# Design review: a minibinder against an HTH asnC-type domain-containing protein

The target is an HTH asnC-type domain-containing protein from Candidatus Thorarchaeota.

Target sequence: MKLNSIRNASVGPETLNGKAKLDDLDLAILRELQEECRTPLQEIAERVGAAVSTVHYRVKRLEREGVIEGYHAKINPEKMDLEYITAIRVSADYASGYYSVIGDELAKIPGVWAVYLVLGDYDFLVLTRSKDREEFLKIIDNAIQVKGLKKTSTQVVAKLIKEDPRLVF

Starting binder sequence: VYPVLRFKTLRAANAYAQDFFEDVQDIILSNDDIYEAEYEMENLDDGYYRFSGYFYTRRGRLFSIDFYFLVR

Folding the sequences together gives this model.
Amino acid sequence: MKLNSIRNASVGPETLNGKAKLDDLDLAILRELQEECRTPLQEIAERVGAAVSTVHYRVKRLEREGVIEGYHAKINPEKMDLEYITAIRVSADYASGYYSVIGDELAKIPGVWAVYLVLGDYDFLVLTRSKDREEFLKIIDNAIQVKGLKKTSTQVVAKLIKEDPRLVF
Amino acid sequence: VYPVLRFKTLRAANAYAQDFFEDVQDIILSNDDIYEAEYEMENLDDGYYRFSGYFYTRRGRLFSIDFYFLVR
């Protein structure tokens, strides 16, 4: 009997109430994949104490349900000469009427890799990465043209101490 | 290795900082009129410095840029 023909074999955690429930096995699999996504499923299965077919099914479900959004190579920015990093604090002009779209416009700028709406003395935190000052100045040029900007405060990163996209759970 | 701007002399660091300030000023001027622009350089000891540039526009916007460098 083929595993994919047992469509209702896993009745509990994959309910359709709009959220997947993750059990301890799912979490263990996610931890393994987060450390090295190219680890063979047989090796993952041994580490988590499950059958390979079970791990295969769980991974496919995690992908289908959007818990795993994709797989990416982690590229060393030094080897790409992408070592110029800035943090830009952006304040919006509320009277301009553009407040609701500023974040989306900032997110479109090449070299911007994160935009956060924050609470505090400014409205957005923008993180950029580029090759050098000259390429960064193009990012500033694009940012200045976003309508509704009142202030920007740019800090060039002096040293990257830690940047780790892996989740803790 | 991550960027810490390094210079052998303070003169070289000042030249870099002034070029950067002028480049940012030119970009702002292509989009807005500058009412006032100023910069400062702060000694943080042990050869570390902070450059801070500020640009105030006629439309009432404020742009600033900070970076650190080492002179050794």

All structures and binding outcomes described here are computed predictions, not laboratory measurements.

## 1. Binder positions 1 and 66

The first candidate has tyrosine in place of both Val1 and Asp66. Predicted binding is about level with the starting design, which remains the template, the best design so far. At the binder's N-terminus, Tyr1 rests on target Leu160, whereas valine only grazed target Glu78. On binder strand 4, Tyr66 keeps the backbone hydrogen bonds to target Thr154 and Val156 and adds contact with Gln155. Losses elsewhere, including binder Ser64's hydrogen bond to target Ser153, may offset these gains.

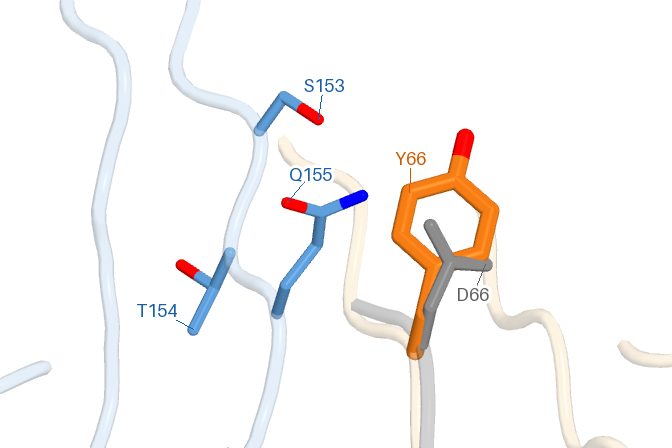
Tyrosine (orange) in place of binder Asp66 (gray), with target Ser153, Thr154 and Gln155 in blue. In every panel, a dashed line is a polar contact in that particular model; the text goes by what most predictions agree on, which may be fewer bonds.

## 2. Binder positions 2 and 66

With methionine in place of Tyr2 and histidine in place of Asp66, predicted affinity hardly moves, and the template stays. Met2 gives up the tyrosine's contacts with target Lys159 and Leu160. His66 preserves the backbone pairing, hydrogen-bonds to target Ser153 and lies against Gln155. Position 66 seems tolerant, probably because strand pairing depends on main-chain atoms.

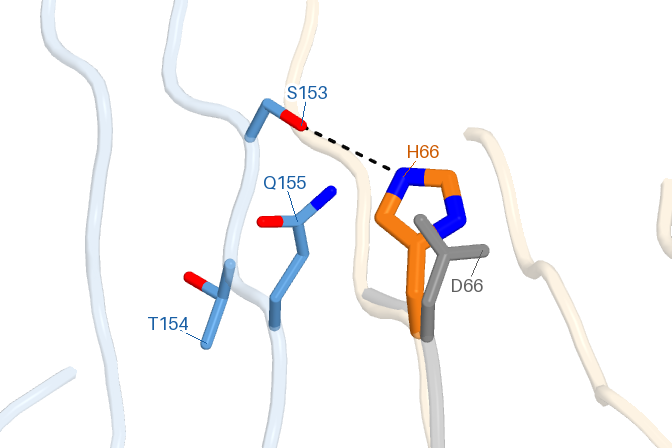
Histidine in place of binder Asp66, beside target Ser153, Thr154 and Gln155.

## 3. Binder positions 27 and 61

This candidate carries methionine in place of Ile27 and tryptophan in place of Arg61. Predicted binding is far weaker, and both are dropped. In the template, Ile27 on helix 1 meets target Leu137 and Asp141, while Arg61 on strand 4 hydrogen-bonds to the backbone of target Ile144 and lies along Lys150. A rigid indole may be unable to reproduce arginine's reach, or methionine may fit poorly between the helices. No reliable complex emerges to distinguish these possibilities.

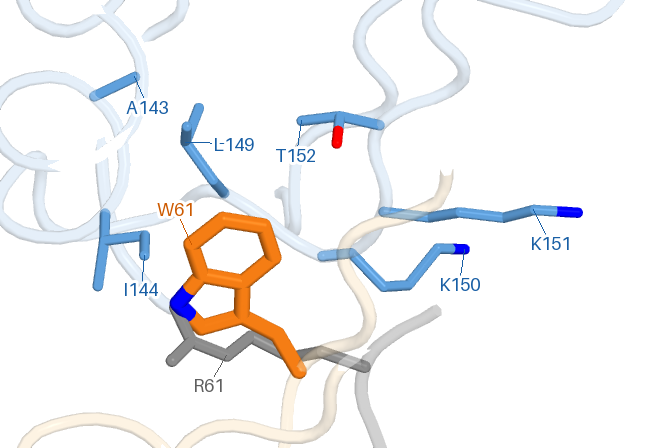
Tryptophan in place of binder Arg61, with target residues including Ile144, Leu149 and Lys150.

## 4. Binder positions 2 and 20

Isoleucine in place of Tyr2, together with aspartate in place of Phe20, is expected to hurt badly, so neither is kept. The binder's placement becomes uncertain. The template's Phe20, on helix 1, sits among target Arg133, Phe136 and Leu137, a largely hydrophobic patch where burying a carboxylate would be costly. Since candidate 2 loses Tyr2's contacts without evident harm, Asp20 is the likelier cause.

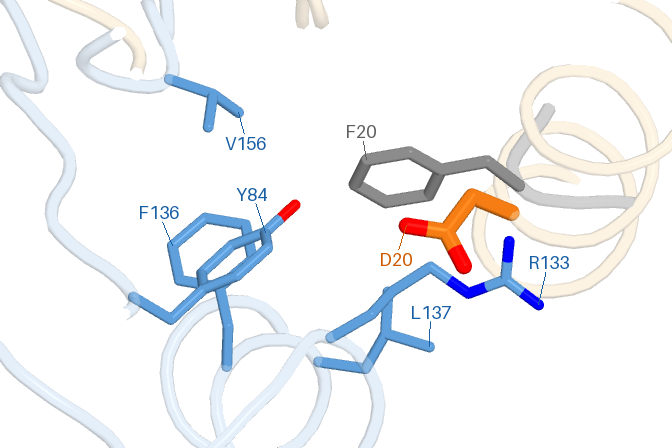
Aspartate in place of binder Phe20, with the candidate laid onto the template's pose near target Arg133, Phe136 and Leu137.

## 5. Binder positions 16 and 27

Helix 1 receives methionine in place of Tyr16 and tryptophan in place of Ile27. The calculation strongly disfavors the pair, leaving the template unchanged. Tyr16 ordinarily touches and hydrogen-bonds to target Arg133, and Ile27 fits against target Leu137 and Asp141. Tryptophan may be too bulky for that space, although without a dependable pose the loss of the tyrosine is also a plausible explanation.

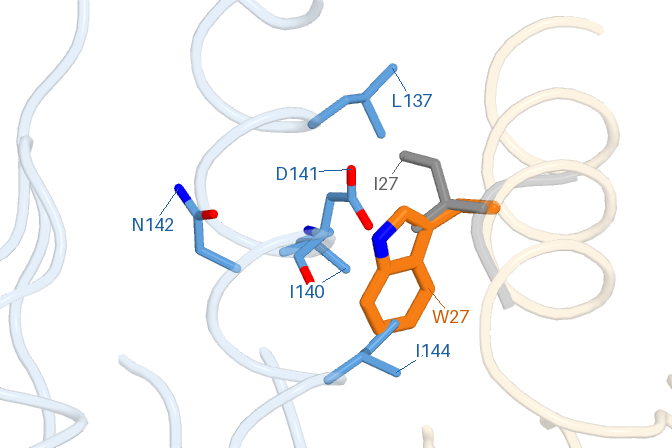
Tryptophan in place of binder Ile27, overlaid on the template's pose beside target Leu137, Ile140 and Asp141.

## 6. Binder positions 2, 63 and 66

Next come leucine in place of Tyr2, tyrosine in place of Phe63 and asparagine in place of Asp66. Predicted affinity falls sharply, and all three are discarded. The modelled complex is too uncertain to read for contacts. Positions 2 and 66 have accepted other residues, which casts suspicion on position 63 in strand 4. The template's phenylalanine presses against target Ile144 and Thr152, where an added hydroxyl might lack room or a hydrogen-bonding partner.

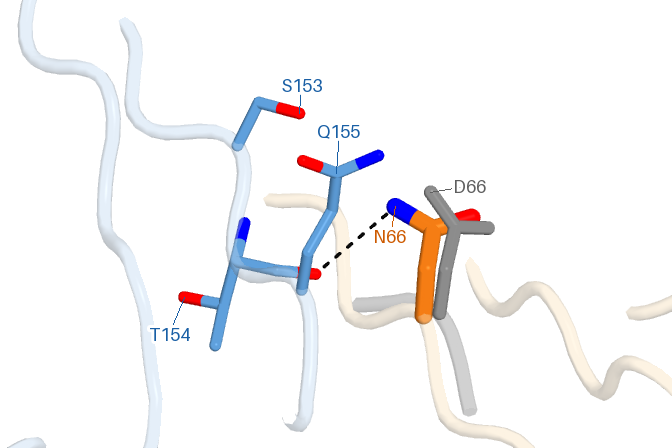
Asparagine in place of binder Asp66, near target Ser153, Thr154 and Gln155.

## 7. Binder positions 1 and 64

A candidate with histidine in place of Val1 and tyrosine in place of Ser64 is inferior by the score and is set aside. It cannot be positioned on the target with confidence. Val1 has little contact to lose, but Ser64 pairs with the backbone of target Thr152 and Thr154 and hydrogen-bonds to Ser153. A large ring in the middle of this strand pairing may disturb it.

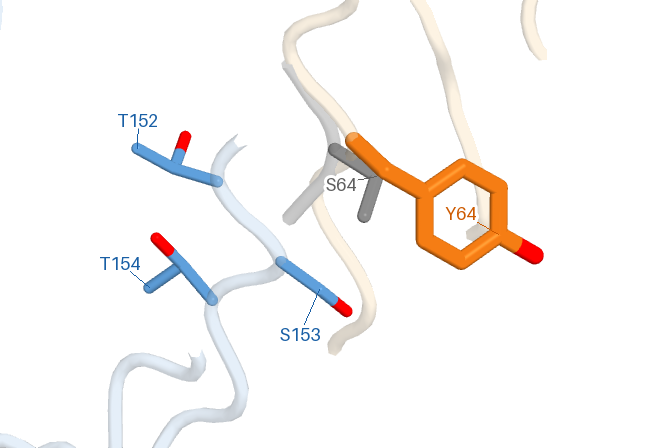
Tyrosine in place of binder Ser64, opposite target Thr152, Ser153 and Thr154.

## 8. Binder positions 27 and 62

With valine in place of Ile27 and glutamate in place of Leu62, predicted binding is stronger, and this candidate becomes the template. The smaller Val27 still reaches target Leu137 and Asp141. Glu62, on strand 4, retains leucine's backbone bonds to target Lys150 and Thr152 and its contact with Lys151, while adding a salt bridge to that lysine. Charge complementarity is a reasonable explanation, though neither mutation is tested alone.

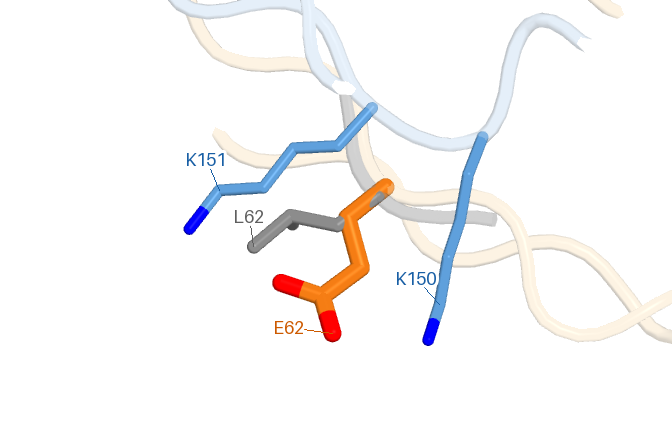
Glutamate in place of binder Leu62, beside target Lys150 and Lys151.

## 9. Binder positions 2 and 31

The mutations here are aspartate in place of Tyr2 and histidine in place of Asn31. Predicted affinity rises, and both pass into the template. On helix 1, His31 keeps asparagine's hydrogen bond to target Asp141 and contact with Ile144, and extends to Gln145. Binder Ile28 also meets target Ile144. Asp2 makes no lasting contact where tyrosine lay against target Ala158, Lys159 and Leu160, so broader packing between the helices may account for the gain.

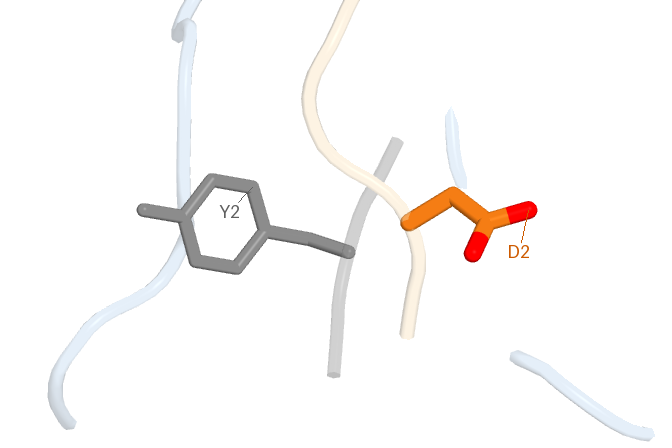
Aspartate in place of binder Tyr2, with the old binder laid onto the new pose and no target residue near enough to draw.

## 10. Binder positions 4, 31 and 45

This candidate combines isoleucine in place of Val4, tyrosine in place of His31 and glycine in place of Asp45. The set is expected to hurt and is not retained. Ile4 gains a backbone hydrogen bond to target Ala158, which valine only brushed, and Tyr31 hydrogen-bonds to target Gln145 as well as Asp141. These contacts do not explain the decline. Position 45 has no stable target contact, but glycine there could destabilize binder strand 2.

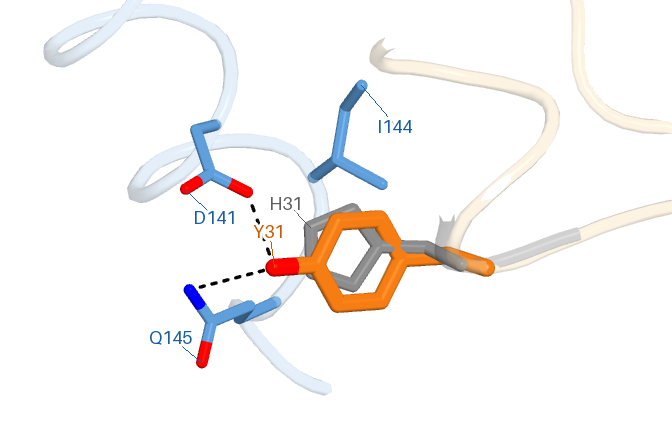
Tyrosine in place of binder His31, with target Asp141, Ile144 and Gln145.

## 11. Binder positions 31, 62 and 64

Asparagine in place of His31 and leucine in place of Glu62 restore two starting residues, alongside threonine in place of Ser64. Predicted binding is weaker, so the template holds. Asn31 loses the contact with target Gln145, and binder Tyr16 no longer leans on target Arg133. Leu62 and Thr64 keep their predecessors' contacts. Leucine cannot complement the charge of target Lys151, although Glu62's salt bridge is not evident in this template either. The result is consistent with a preference for His31 and Glu62 but isolates neither.

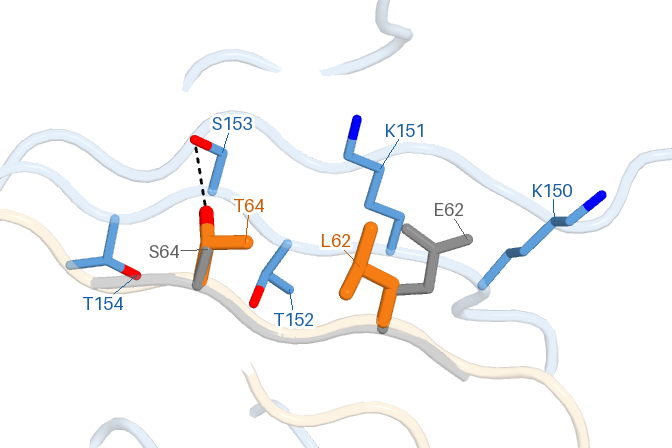
Leucine in place of binder Glu62 and threonine in place of Ser64, along target Lys150 through Thr154.

## 12. Binder positions 1, 3 and 24

Arginine in place of Val1, leucine in place of Pro3 and phenylalanine in place of Val24 are together favored by the calculation and form the new template.

The N-terminal loop, previously almost out of contact, now lies along the target. Arg1 makes a salt bridge with target Glu78 and a backbone hydrogen bond with Leu160, though it also approaches the like-charged Arg129. Leu3 nestles against target Glu83, Ile85 and Ala158 and bonds to the Ala158 backbone. Proline lacks an amide hydrogen and restricts the chain, so removing it may permit this pairing. On helix 1, Phe24 keeps valine's contact with target Leu137 and reaches Ile140, covering more hydrophobic surface. Any of the three could contribute.

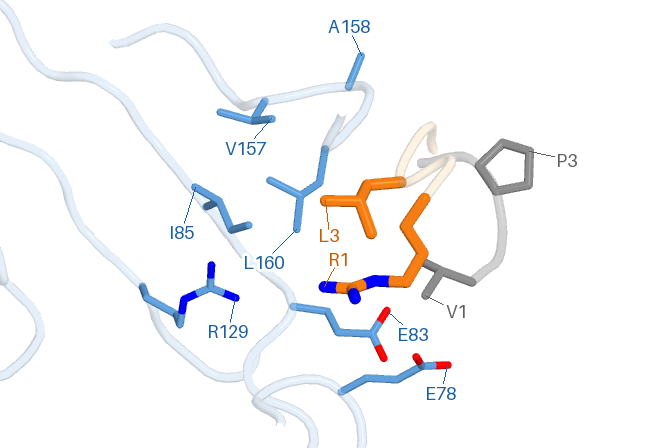
Arginine in place of binder Val1 and leucine in place of Pro3, with the old binder laid onto the new pose near target Glu78, Ile85, Ala158 and Leu160.

## 13. Binder positions 4 and 5

Threonine in place of Val4 and proline in place of Leu5 leave predicted affinity essentially unchanged, and neither is adopted. Val4 already bonds to the backbone of target Ala158 in this template, and Thr4 adds a further hydrogen bond there. Position 5, on strand 1, has no lasting target contact with either residue. The added bond may merely replace one to water, or be offset as binder Ile65 loses contact with target Phe136 and Val156.

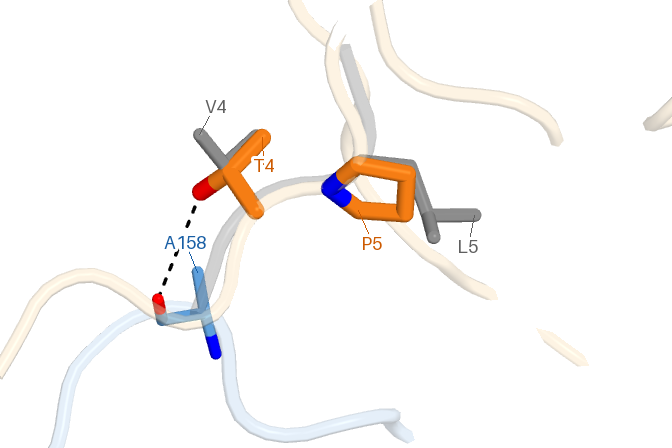
Threonine in place of binder Val4 and proline in place of Leu5, with target Ala158.

## 14. Binder positions 3, 23 and 64

The candidate has valine in place of Leu3, arginine in place of Asp23 and threonine in place of Ser64. It is inferior by the score and goes no further. The shorter Val3 touches target Val157 and Ala158 but loses Glu83 and Ile85. On helix 1, Arg23 turns a salt bridge with target Arg133 into a meeting of like charges. New salt bridges, from Arg23 to target Glu134 and from binder Asp19 to target Arg133, apparently do not compensate. Thr64 keeps serine's bonds, though it also appears in the disfavored candidate 11.

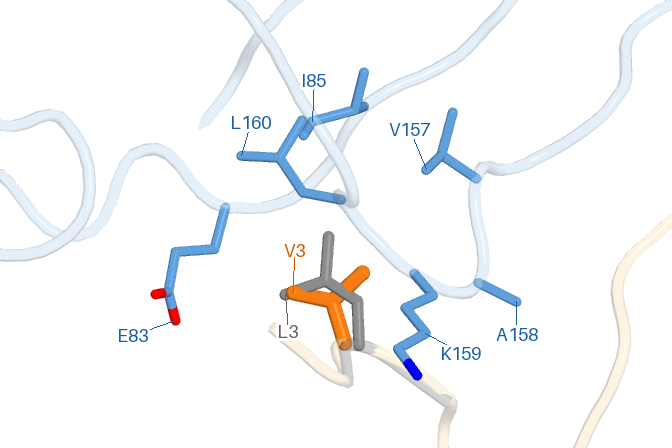
Valine in place of binder Leu3, with target residues including Glu83, Ile85, Val157 and Ala158.

## 15. Binder positions 30 and 72

With arginine in place of Ser30 and asparagine in place of Arg72, the calculation shows no clear preference, so the template stands. Arg30 on helix 1 forms a salt bridge with target Asp141, which serine scarcely reached. The C-terminal position 72 makes no persistent contact in either form. The cost of ordering and desolvating a long charged side chain may cancel the new attraction.

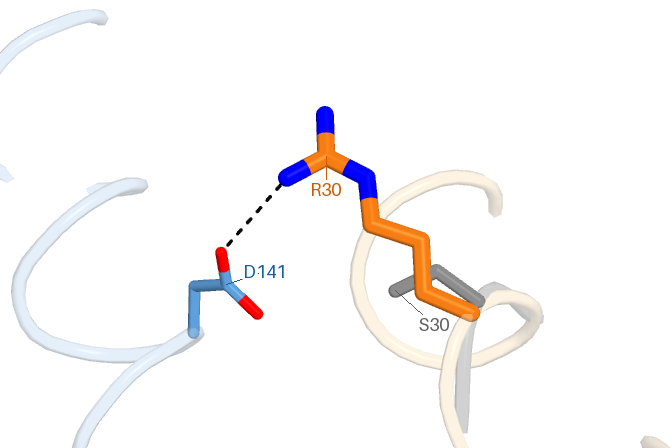
Arginine in place of binder Ser30, beside target Asp141.

## 16. Binder positions 23 and 66

Glutamate in place of both Asp23 and Asp66 gives about the same predicted binding, and the aspartates stay. Glu23 preserves the salt bridge to target Arg133 and adds contact with Leu137. Glu66 keeps the strand pairing and hydrogen-bonds to target Gln155, while binder Ile65 loses touch with target Val156. Both sites appear to accept either length of acidic side chain.

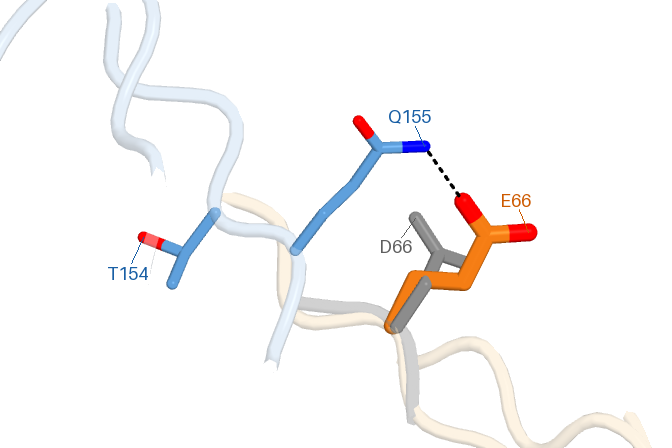
Glutamate in place of binder Asp66, with target Thr154 and Gln155.

## 17. Binder positions 23, 33 and 66

This candidate places glutamate at three sites, in place of Asp23, Asp33 and Asp66. Predicted affinity is again level, and the template is retained. Glu23 and Glu66 repeat their added contacts with target Leu137 and Gln155, respectively. Position 33 lies in a binder loop with no stable target contact before or after, which fits the lack of change.

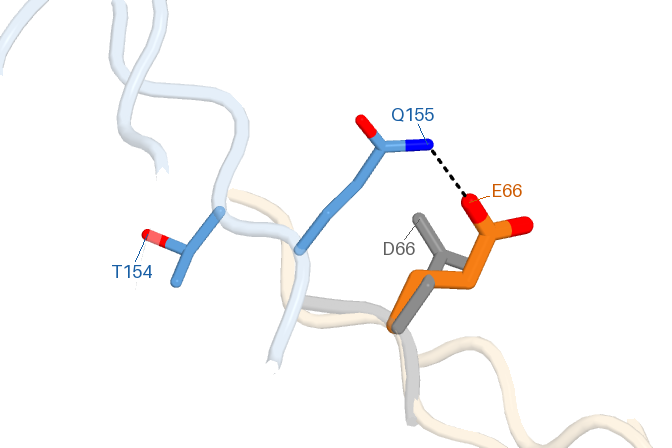
Target Thr154 and Gln155 beside glutamate in place of binder Asp66.

## The resulting design

Candidate 12 is the best overall, with a confidently modelled interface and far stronger predicted binding than the start. It carries Arg1, Asp2, Leu3, Phe24, Val27, His31 and Glu62.

Final binder sequence: RDLVLRFKTLRAANAYAQDFFEDFQDVILSHDDIYEAEYEMENLDDGYYRFSGYFYTRRGREFSIDFYFLVR

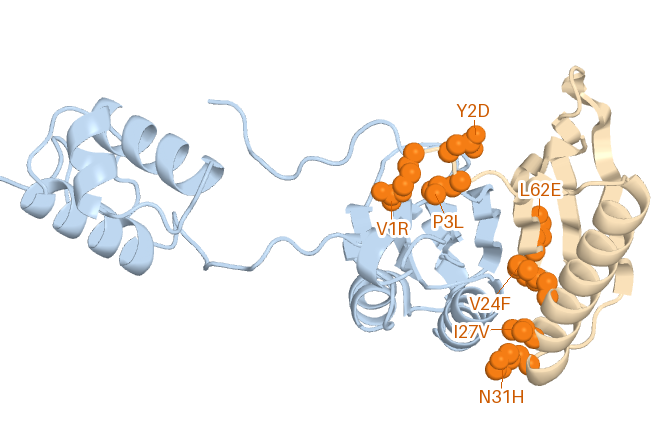
The final complex, with the target in pale blue, the binder in pale orange and side chains that differ from the start as orange spheres.

## What this target wants from a binder

The predictions favor a binder that engages through a strand, a helix and its N-terminal loop. Because the mutations come in groups, preferences at single positions are inferences.

Binder positions 62, 64 and 66 pair with the target backbone from Lys150 to Val156. The favored strand has arginine at 61, glutamate at 62 facing target Lys151, phenylalanine at 63 and a small serine at 64, with hydrophobic Ile65 and Phe67 covering target Val156. Position 66 accepts acidic or aromatic side chains.

On helix 1, the calculation favors phenylalanines at 20 and 24 and a compact branched residue at 27, covering target Leu137 and Ile140 between them. Polar partners complete this face: Tyr16 and an acid at 23 for target Arg133, and histidine at 31 for target Asp141. At the N-terminus, it favors arginine at 1 near target Glu78 and leucine at 3 reaching target Ile85, with the backbone free to pair with target Ala158 and Leu160. Position 2 needs no contact.

The predictions argue against charge at 20, bulk at 27 or 64, a positive residue at 23, tryptophan at 61, tyrosine at 63 and possibly glycine within a strand. Extra polar contacts at 4, 30 and 66 bring no clear predicted benefit in the combinations tried.